# Side-chain swaps in a nanobody against Thioalkalivibrio thioredoxin

The starting design is a 118-residue nanobody (VHH) that sits across a helix and neighbouring loops of thioredoxin from Thioalkalivibrio.

Target sequence: MSQSSSADKPGASGDLPALDAGGFHHRLQEVPGAAVVLFTRRGCSACHAMGDALRRWQVEGDAPALFCVDAEVDTALVREFEVFHLPALFVFVDGEYHGPLQTPPRVPLLRQALQARLRLPPEEAP

Starting nanobody: QVQLVQSGGGLVQAGGSLRLSCAASVRPISDLSIGWYRQAPGKQRELVADINKEGRTKYADSGKGRFTISRDNAKNTVYLQMNRLKPEDTAVYYCHALDFSGNPLSAWGQGTQVTVSS

A model of the two together, with the target as the first chain:
């Protein structure tokens, strides 16, 4: 029932599919277009607020593919992306790192931030 | 808030072994994720191995099968055992502590030179 071995396990942000260090890059390469990845942990109220906003965005129907990473578990990913503060959001385009998002956890602002980020060239991954 | 003191580097012939140590103070190592990085001259620092708070390990391809990260909570120390060393393993090795529970923490050890001669 919930014993899938795929990269789409429930994550620290509830219903968002979780990525772990073993499947991260492979899974993102399967996503055409934009994907947004939330680095999060349990017991972090700002993280929960961002997760809630992302789930509301999914309901509105124009969200990119959304994923989460448990920063307490997948510390190799935390180190790879130099995540020193939570929550953190990163944009990938066609599986390639595009850049961070800095935004309050509200759907109109998330939408605006993503569109602005997508108009910029990709940054070099940390 | 955490200090990391490294030891165990040096000069070794190719094929040899070294064990690097990363001893923590102020905080118990059991509350931390520890990563080992290395930086060769003219190259960017790269992650070599990671151990999370539960003891799950992850290794970069360059050292997989040869390097082992481990933790001794009683000594408050994380180790990197490096076997079958190659000249391309020559680098300064750094340990890095990370903790996201409560107040976020990121701290680096001072670095230790590893030189592998042919």
């Amino acid at each position: 029932m919930s014993q899938s071995s795929s990269a789409d396990k429930p994550g620290a942000s509830g219903d968002l599919p979780a990525l772990d260090a073993g499947g991260f890059h492979h899974r993102l390469q399967e996503v055409p277009g934009a994907a947004v990845v939330l680095f999060t942990r349990r017991g972090c109220s700002a993280c929960h607020a961002m997760g809630d906003a992302l789930r509301r965005w999914q309901v509105e129907g124009d969200a990119p593919a959304l994923f989460c990473v448990d920063a307490e578990v997948d510390t190799a990913l935390v180190r790879e992306f130099e995540v020193f503060h939570l929550p953190a959001l990163f944009v990938f385009v066609d599986g390639e790192y595009h850049g961070p998002l800095q935004t309050p956890p509200r759907v109109p602002l998330l939408r605006q931030a993503l569109q602005a980020r997508l108009r910029l060239p990709p940054e070099e991954a940390p | 808030q955490v200090q990391l003191v490294q030891s165990g580097g040096g000069l070794v012939q190719a094929g040899g072994s070294l064990r690097l140590s990363c001893a923590a103070s102020v905080r118990p190592i059991s509350d931390l994720s520890i990563g080992w990085y290395r930086q060769a001259p003219g190259k960017q620092r790269e992650l070599v191995a990671d151990i999370n708070k539960e003891g799950r390990t992850k290794y970069a391809d360059s050292g997989k099968g040869r390097f082992t990260i481990s933790r001794d909570n009683a000594k408050n120390t994380v180790y990197l055992q490096m076997n079958r060393l190659k000249p391309e393993d020559t680098a300064v090795y750094y340990c890095h502590a990370l903790d996201f529970s409560g107040n976020p923490l990121s701290a680096w050890g001072q670095g230790t030179q590893v030189t592998v001669s042919s």

All structures and outcomes here are computed predictions, and none has been checked by experiment. Residues are numbered sequentially along each chain, not by an antibody scheme.

The interface centres on target T75 and R79 in the helix. Binder S33 hydrogen-bonds to both, D50 forms a salt bridge with R79, and Y37, L47, H96 and L98 gather around the same arginine. Nearby, binder F100 lies among target A71, V78, V83, F84 and L86. Each candidate is made from the running best, initially this design, and compared with it.

## D50S and G102N

All told, the D50S/G102N variant is predicted to bind the target far more weakly. Before the swaps, binder D50 in CDR2 pairs with target R79, hydrogen-bonds to T75 and rests against A76, while binder G102 in CDR3 only grazes target R41. Afterwards, the nanobody cannot be placed reliably. Losing the negative charge is a plausible cause, but this candidate does not separate the swaps. Neither is kept.

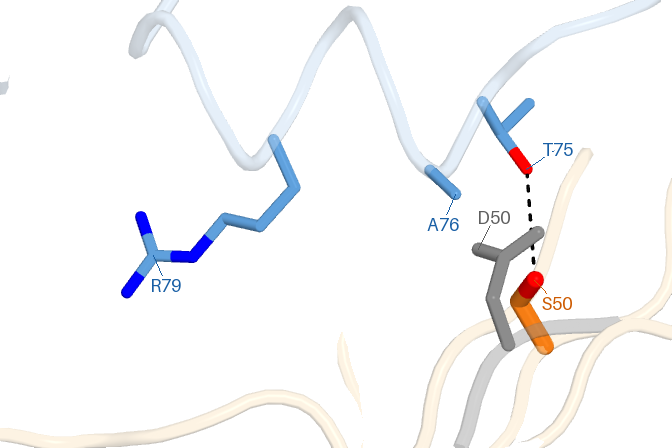
Binder D50S beside target T75, A76 and R79, with the old side chain gray, the new one orange and target residues blue. These views use one predicted model apiece and draw its polar contacts as dashes; the text follows the consensus of the predictions, so the two can differ.

## D50Q

The binder is changed by D50Q, and what follows for predicted binding is severe impairment. No dependable bound arrangement emerges. Glutamine can hydrogen-bond, but it is neutral and longer than aspartate, so it cannot replace the salt bridge to target R79 and may fit poorly beside T75. The starting design remains the running best.

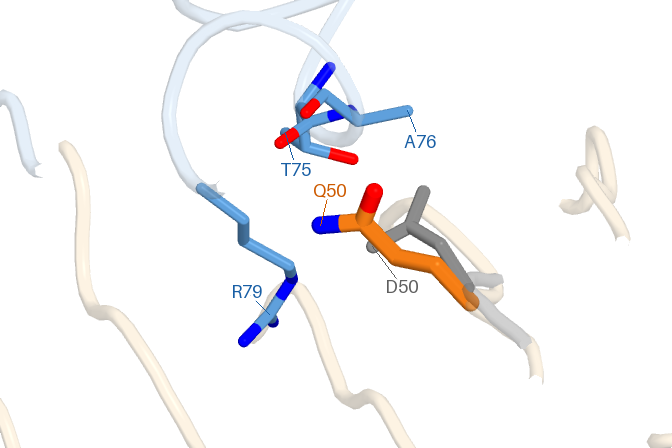
D50Q laid onto the earlier design's pose, with target T75, A76 and R79.

## K53R and H96E

The predicted affinity of the K53R/H96E variant, set against the running best, comes out ahead. In CDR2, R53 preserves the salt bridge that lysine makes with target E72. In CDR3, E96 keeps a backbone hydrogen bond with target R79 and replaces histidine's other hydrogen bond to it with a salt bridge. Elsewhere, binder F100 trades contact with target F84 for E72 and T75, and binder L105 gains a backbone-to-backbone hydrogen bond with target F84.

Another carboxylate beside the positively charged R79 is chemically attractive, although neither swap can be credited alone. Both are carried forward.

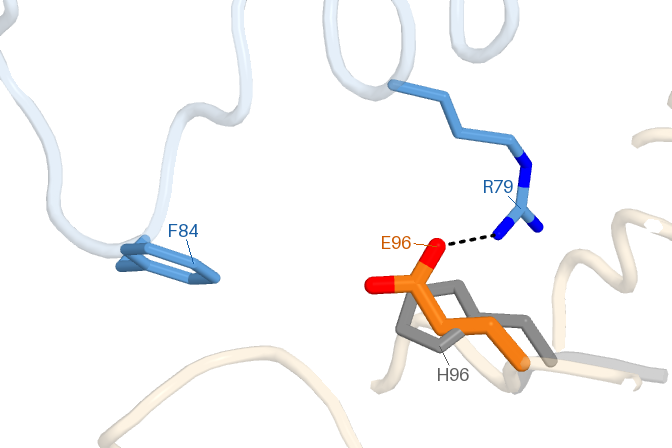
H96E with target R79 and F84.

## F100Y

The F100Y mutation is predicted to compromise affinity for the target severely. In the running best, this CDR3 phenylalanine nestles among target R41, A71, E72, T75 and L86, whereas the variant's position on the target is uncertain. Tyrosine adds only a hydroxyl, which suggests that the site tolerates little extra length or polarity at the ring's tip. F100 stays.

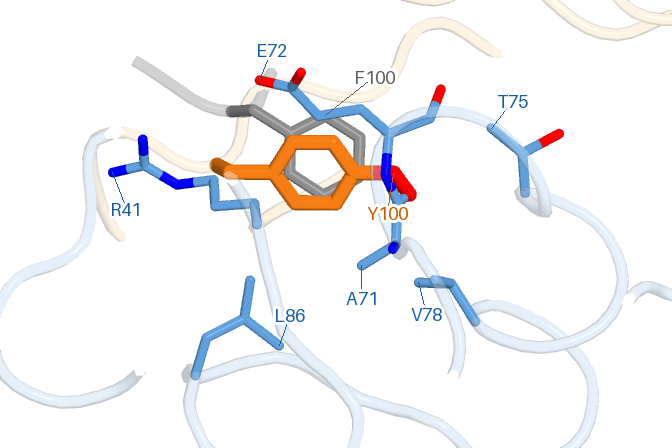
F100Y with target R41, A71, E72, T75, V78 and L86.

## I34W

All told, the I34W variant is expected to bind much more weakly. Binder I34 in CDR1 has only marginal contact with target R79, and the variant yields no trustworthy complex, so direct contacts do not explain the loss. This position usually faces a nanobody's core, where a bulky tryptophan might displace the neighbouring S33. The swap is dropped.

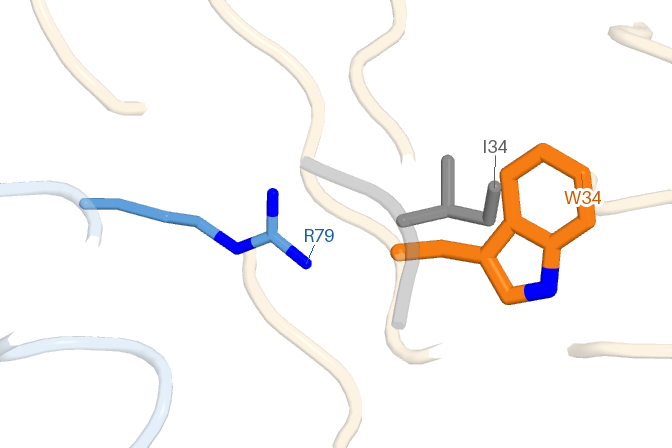
I34W with target R79.

## P104L

The binder is changed by P104L, and the computed result is a large enhancement of binding. Proline at this CDR3 position merely brushes target F84 and H85, whereas leucine settles against V83, F84 and L86. The surrounding contacts change too. Binder G102 and N103 gain backbone hydrogen bonds with target R41, and N103 also bonds to the backbone of target L86. Binder L105 loses its hydrogen bond and packing with target F84, and binder D50 loses some packing with target R79 while keeping the salt bridge.

Leucine probably suits this hydrophobic patch, and removing proline's rigid ring may let the loop reach new partners. P104L joins the running best.

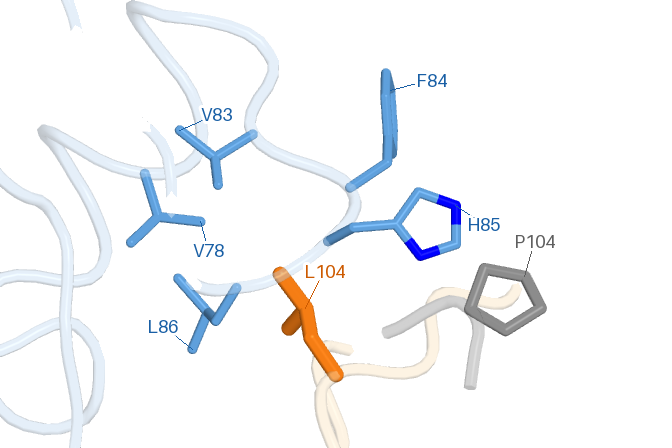
P104L, with the old binder laid onto the new pose, beside target V78, V83, F84, H85 and L86.

## N103T

Set against the running best, the modelled affinity of the N103T variant comes out behind. Binder N103 has a backbone hydrogen bond with target R41, lies against L86 and bonds to the L86 backbone. Threonine makes no persistent contact with the target. Its shorter, branched side chain probably cannot reproduce the reach of the asparagine amide, and N103 is retained.

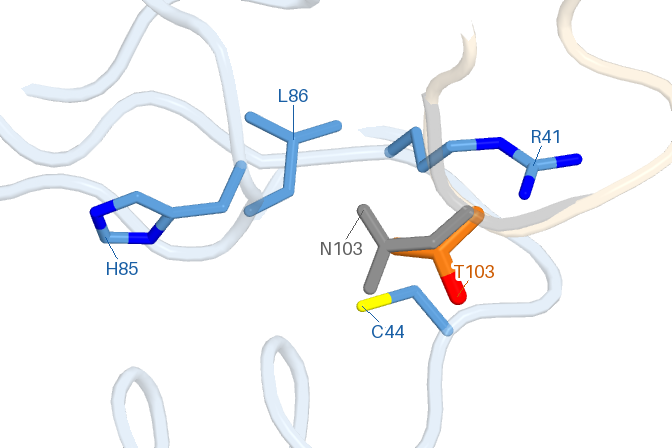
N103T with target R41, C44, H85 and L86.

## D50N

The D50N mutation sharply compromises predicted affinity. Binder D50 at this stage hydrogen-bonds to target T75 and the A76 backbone as well as pairing with R79. With asparagine, no binding mode is well defined. Because asparagine nearly matches aspartate in size and shape, the loss points to a need for the charged carboxylate itself. The swap is discarded.

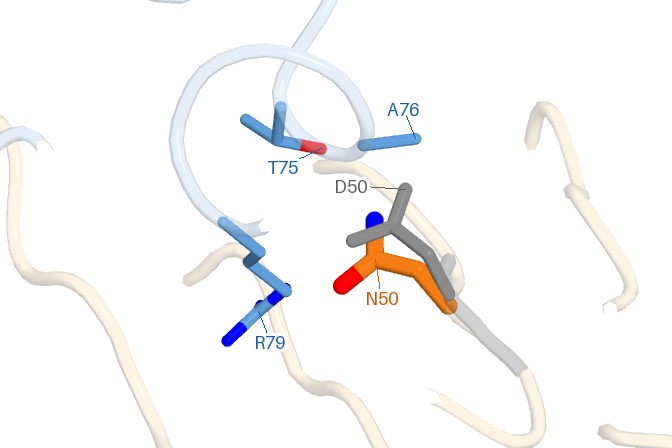
D50N laid onto the earlier design's pose, with target T75, A76 and R79.

## S33T

All told, the S33T variant is modelled as binding far more weakly. Binder S33 in CDR1 sits close against target T75 and hydrogen-bonds to both T75 and R79. Threonine retains a hydroxyl, yet the variant cannot be positioned with confidence. The likely difficulty is its added methyl group, which may crowd the helix or turn the hydroxyl away from its partners. S33 stays.

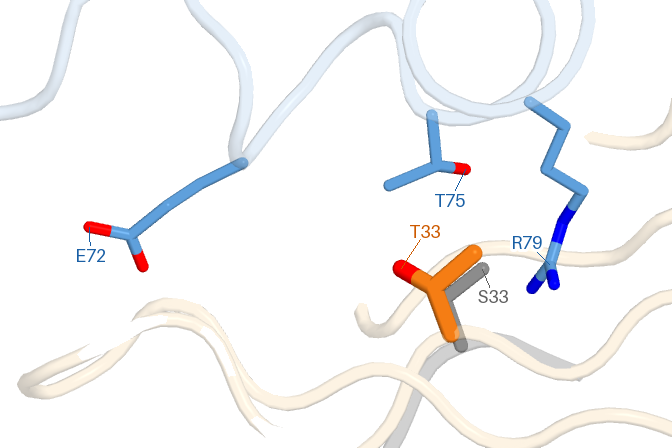
S33T laid onto the earlier design's pose, with target E72, T75 and R79.

## D50E

The binder is changed by D50E, and a large impairment of binding is predicted. Aspartate's network with target T75, A76 and R79 gives way to an unresolved interface. Glutamate carries the same charge on a side chain one methylene longer, so charge alone appears insufficient: the carboxylate probably also has to sit at aspartate's distance from the backbone. The running best is unchanged.

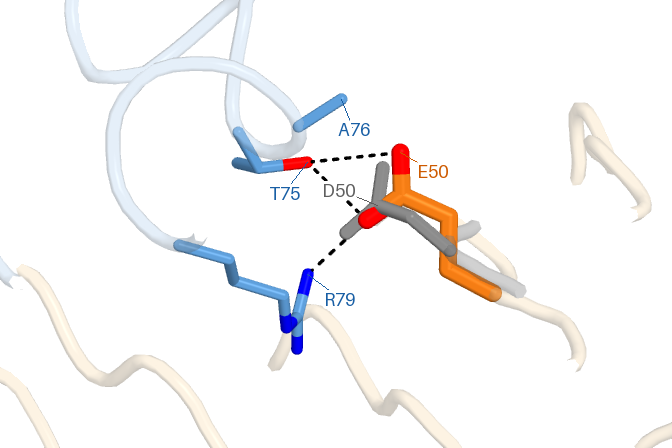
D50E with target T75, A76 and R79.

## D50F and L98F

The computed affinity of the D50F/L98F variant comes out far behind that of the running best. Beforehand, binder D50 supplies polar bonds to the target helix, and binder L98 in CDR3 leans on target T75, V78 and R79. The candidate has no reliable placement. Removing D50 could account for the loss, given the other swaps there, so the effect of L98F remains unknown. Neither is kept.

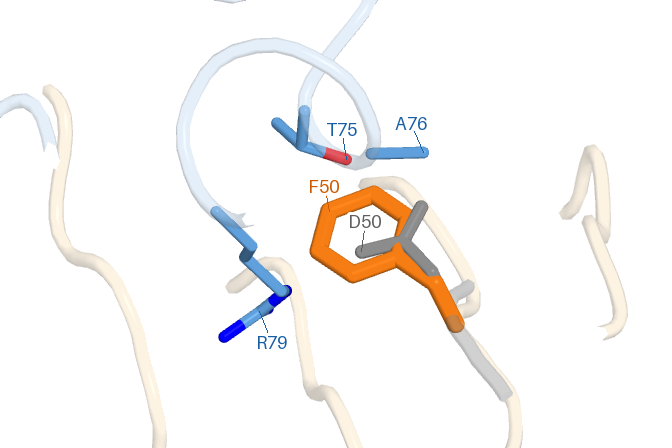
D50F laid onto the earlier design's pose, with target T75, A76 and R79.

## K58V

The K58V mutation is predicted to spare affinity, leaving it about the same. Binder K58 in CDR2 touches target A21 and A76, while the shorter valine reaches only A76. Lysine forms no salt bridge here, so its charge and its contact with A21 both seem dispensable. With no clear gain, the running best keeps K58.

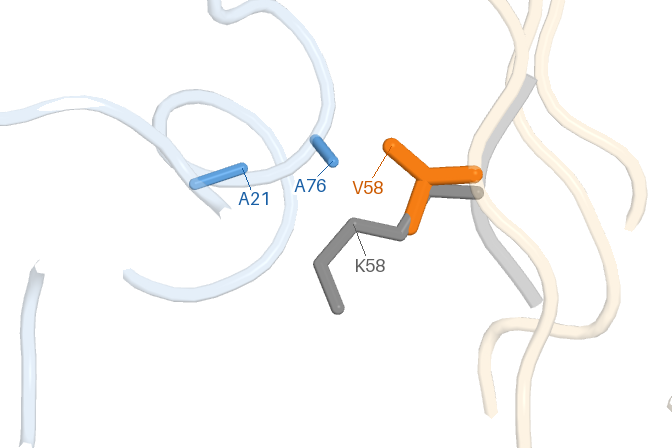
K58V with target A21 and A76.

## S33Q

All told, the S33Q variant is expected to bind the target far more weakly. Serine's close hydrogen bonds to target T75 and R79 are replaced by no dependable set of contacts. Glutamine is polar but considerably longer. Together with S33T, the result suggests a tight space that admits only a very small side chain. The swap is not carried forward.

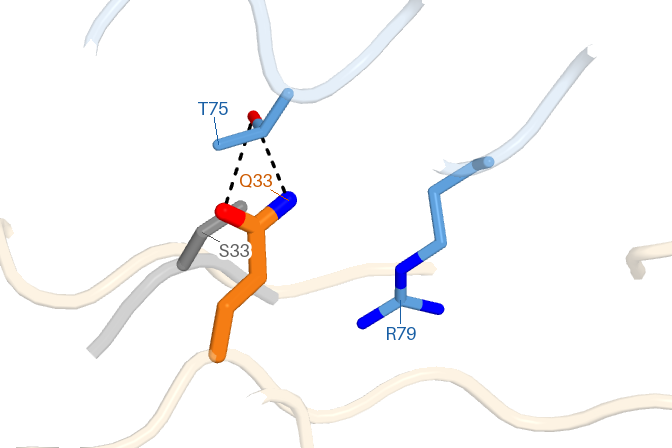
S33Q with target T75 and R79.

## G102I

The binder is changed by G102I, and what follows for predicted binding is enhancement. Glycine and isoleucine both make a backbone hydrogen bond with target R41, and no new contact appears, so the contacts do not explain the gain. One possibility is that a branched residue in place of flexible glycine steadies CDR3 in its bound shape. G102I enters the running best.

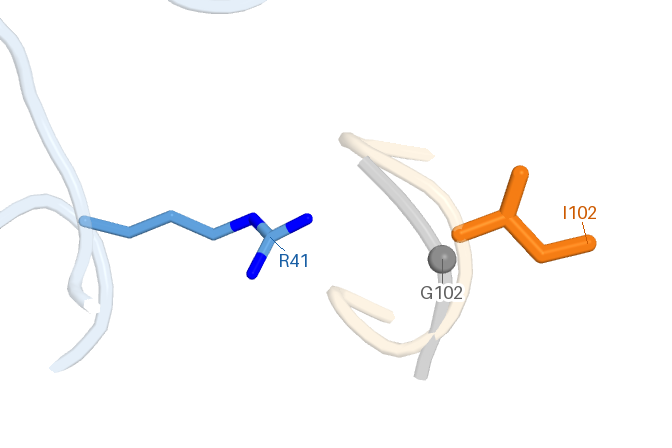
G102I with target R41.

## F100Y in the I102 and L104 background

The predicted affinity of this F100Y variant, set against the running best, comes out far behind. Here the complex is defined well enough to inspect. Tyrosine keeps phenylalanine's contacts with target R41, A71 and E72 and adds a hydrogen bond to the A71 backbone, but loses T75 and L86. Binder N52 gains contact with target T75. The new bond apparently fails to repay the lost packing or the cost of burying a hydroxyl, and F100 is retained.

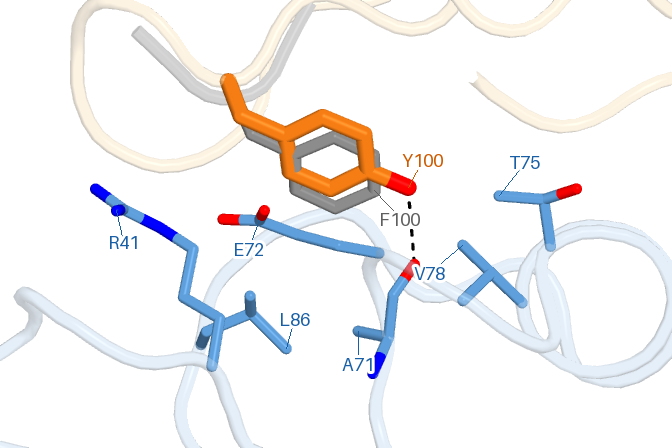
F100Y among target R41, A71, E72, T75, V78 and L86.

## E96Y

The E96Y mutation greatly compromises computed affinity. Binder E96 holds target R79 through a salt bridge and a backbone hydrogen bond, while the tyrosine variant finds no convincing fit. Charge loss may be only part of the reason, since the starting design forms a defined complex with histidine here. The larger ring may also crowd R79. E96 stays.

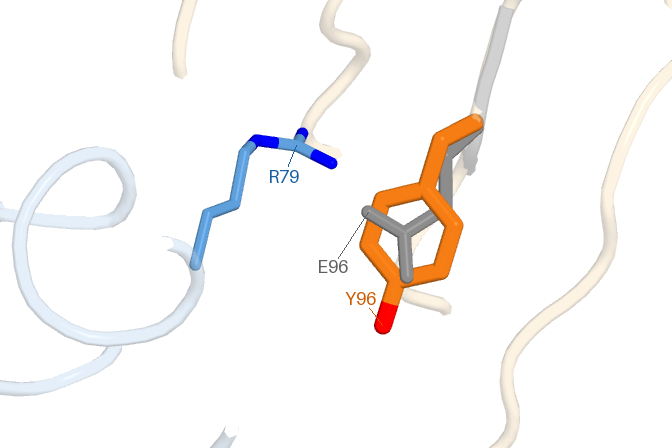
E96Y laid onto the earlier design's pose, with target R79.

## The resulting design

The best design overall carries K53R, H96E, G102I and P104L. It is predicted to bind far more strongly than the starting nanobody, and its interface is modelled with confidence.

Final nanobody: QVQLVQSGGGLVQAGGSLRLSCAASVRPISDLSIGWYRQAPGKQRELVADINREGRTKYADSGKGRFTISRDNAKNTVYLQMNRLKPEDTAVYYCEALDFSINLLSAWGQGTQVTVSS

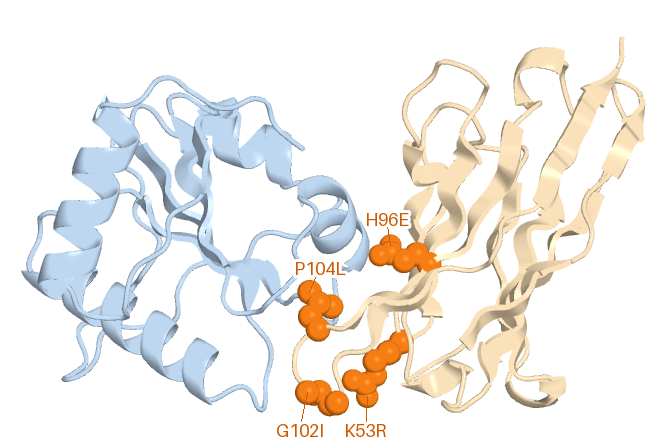
The whole final complex, with the target pale blue, the binder pale orange and side chains that differ from the start as orange spheres.

## What this target wants from a binder

At the helix, the predictions favor closely fitted polar side chains around target T75 and R79: a small serine at binder position 33 and specifically aspartate at 50. Glutamate at 96, paired with target R79, and arginine at 53, paired with target E72, are favored together. Binder Y37, L47 and L98 provide the surrounding packing, while position 58 accepts either lysine or valine.

At the target's loops, the predictions favor a largely hydrophobic stretch of CDR3 held by hydrogen bonds involving the backbone. This means phenylalanine at binder position 100, leucine at 104 against target V83, F84 and L86, and asparagine at 103 to reach the L86 backbone. Isoleucine is preferred to glycine at 102, for reasons that remain unclear.

The swaps to avoid, on these predictions, are those that neutralize or lengthen binder D50, enlarge S33, shorten N103 to threonine, or put tryptophan at 34 or tyrosine at 96 or 100. Even conservative swaps can be costly at the centre of this interface, whereas the largest predicted gain comes from placing a loosely engaged loop position against a nearby hydrophobic patch.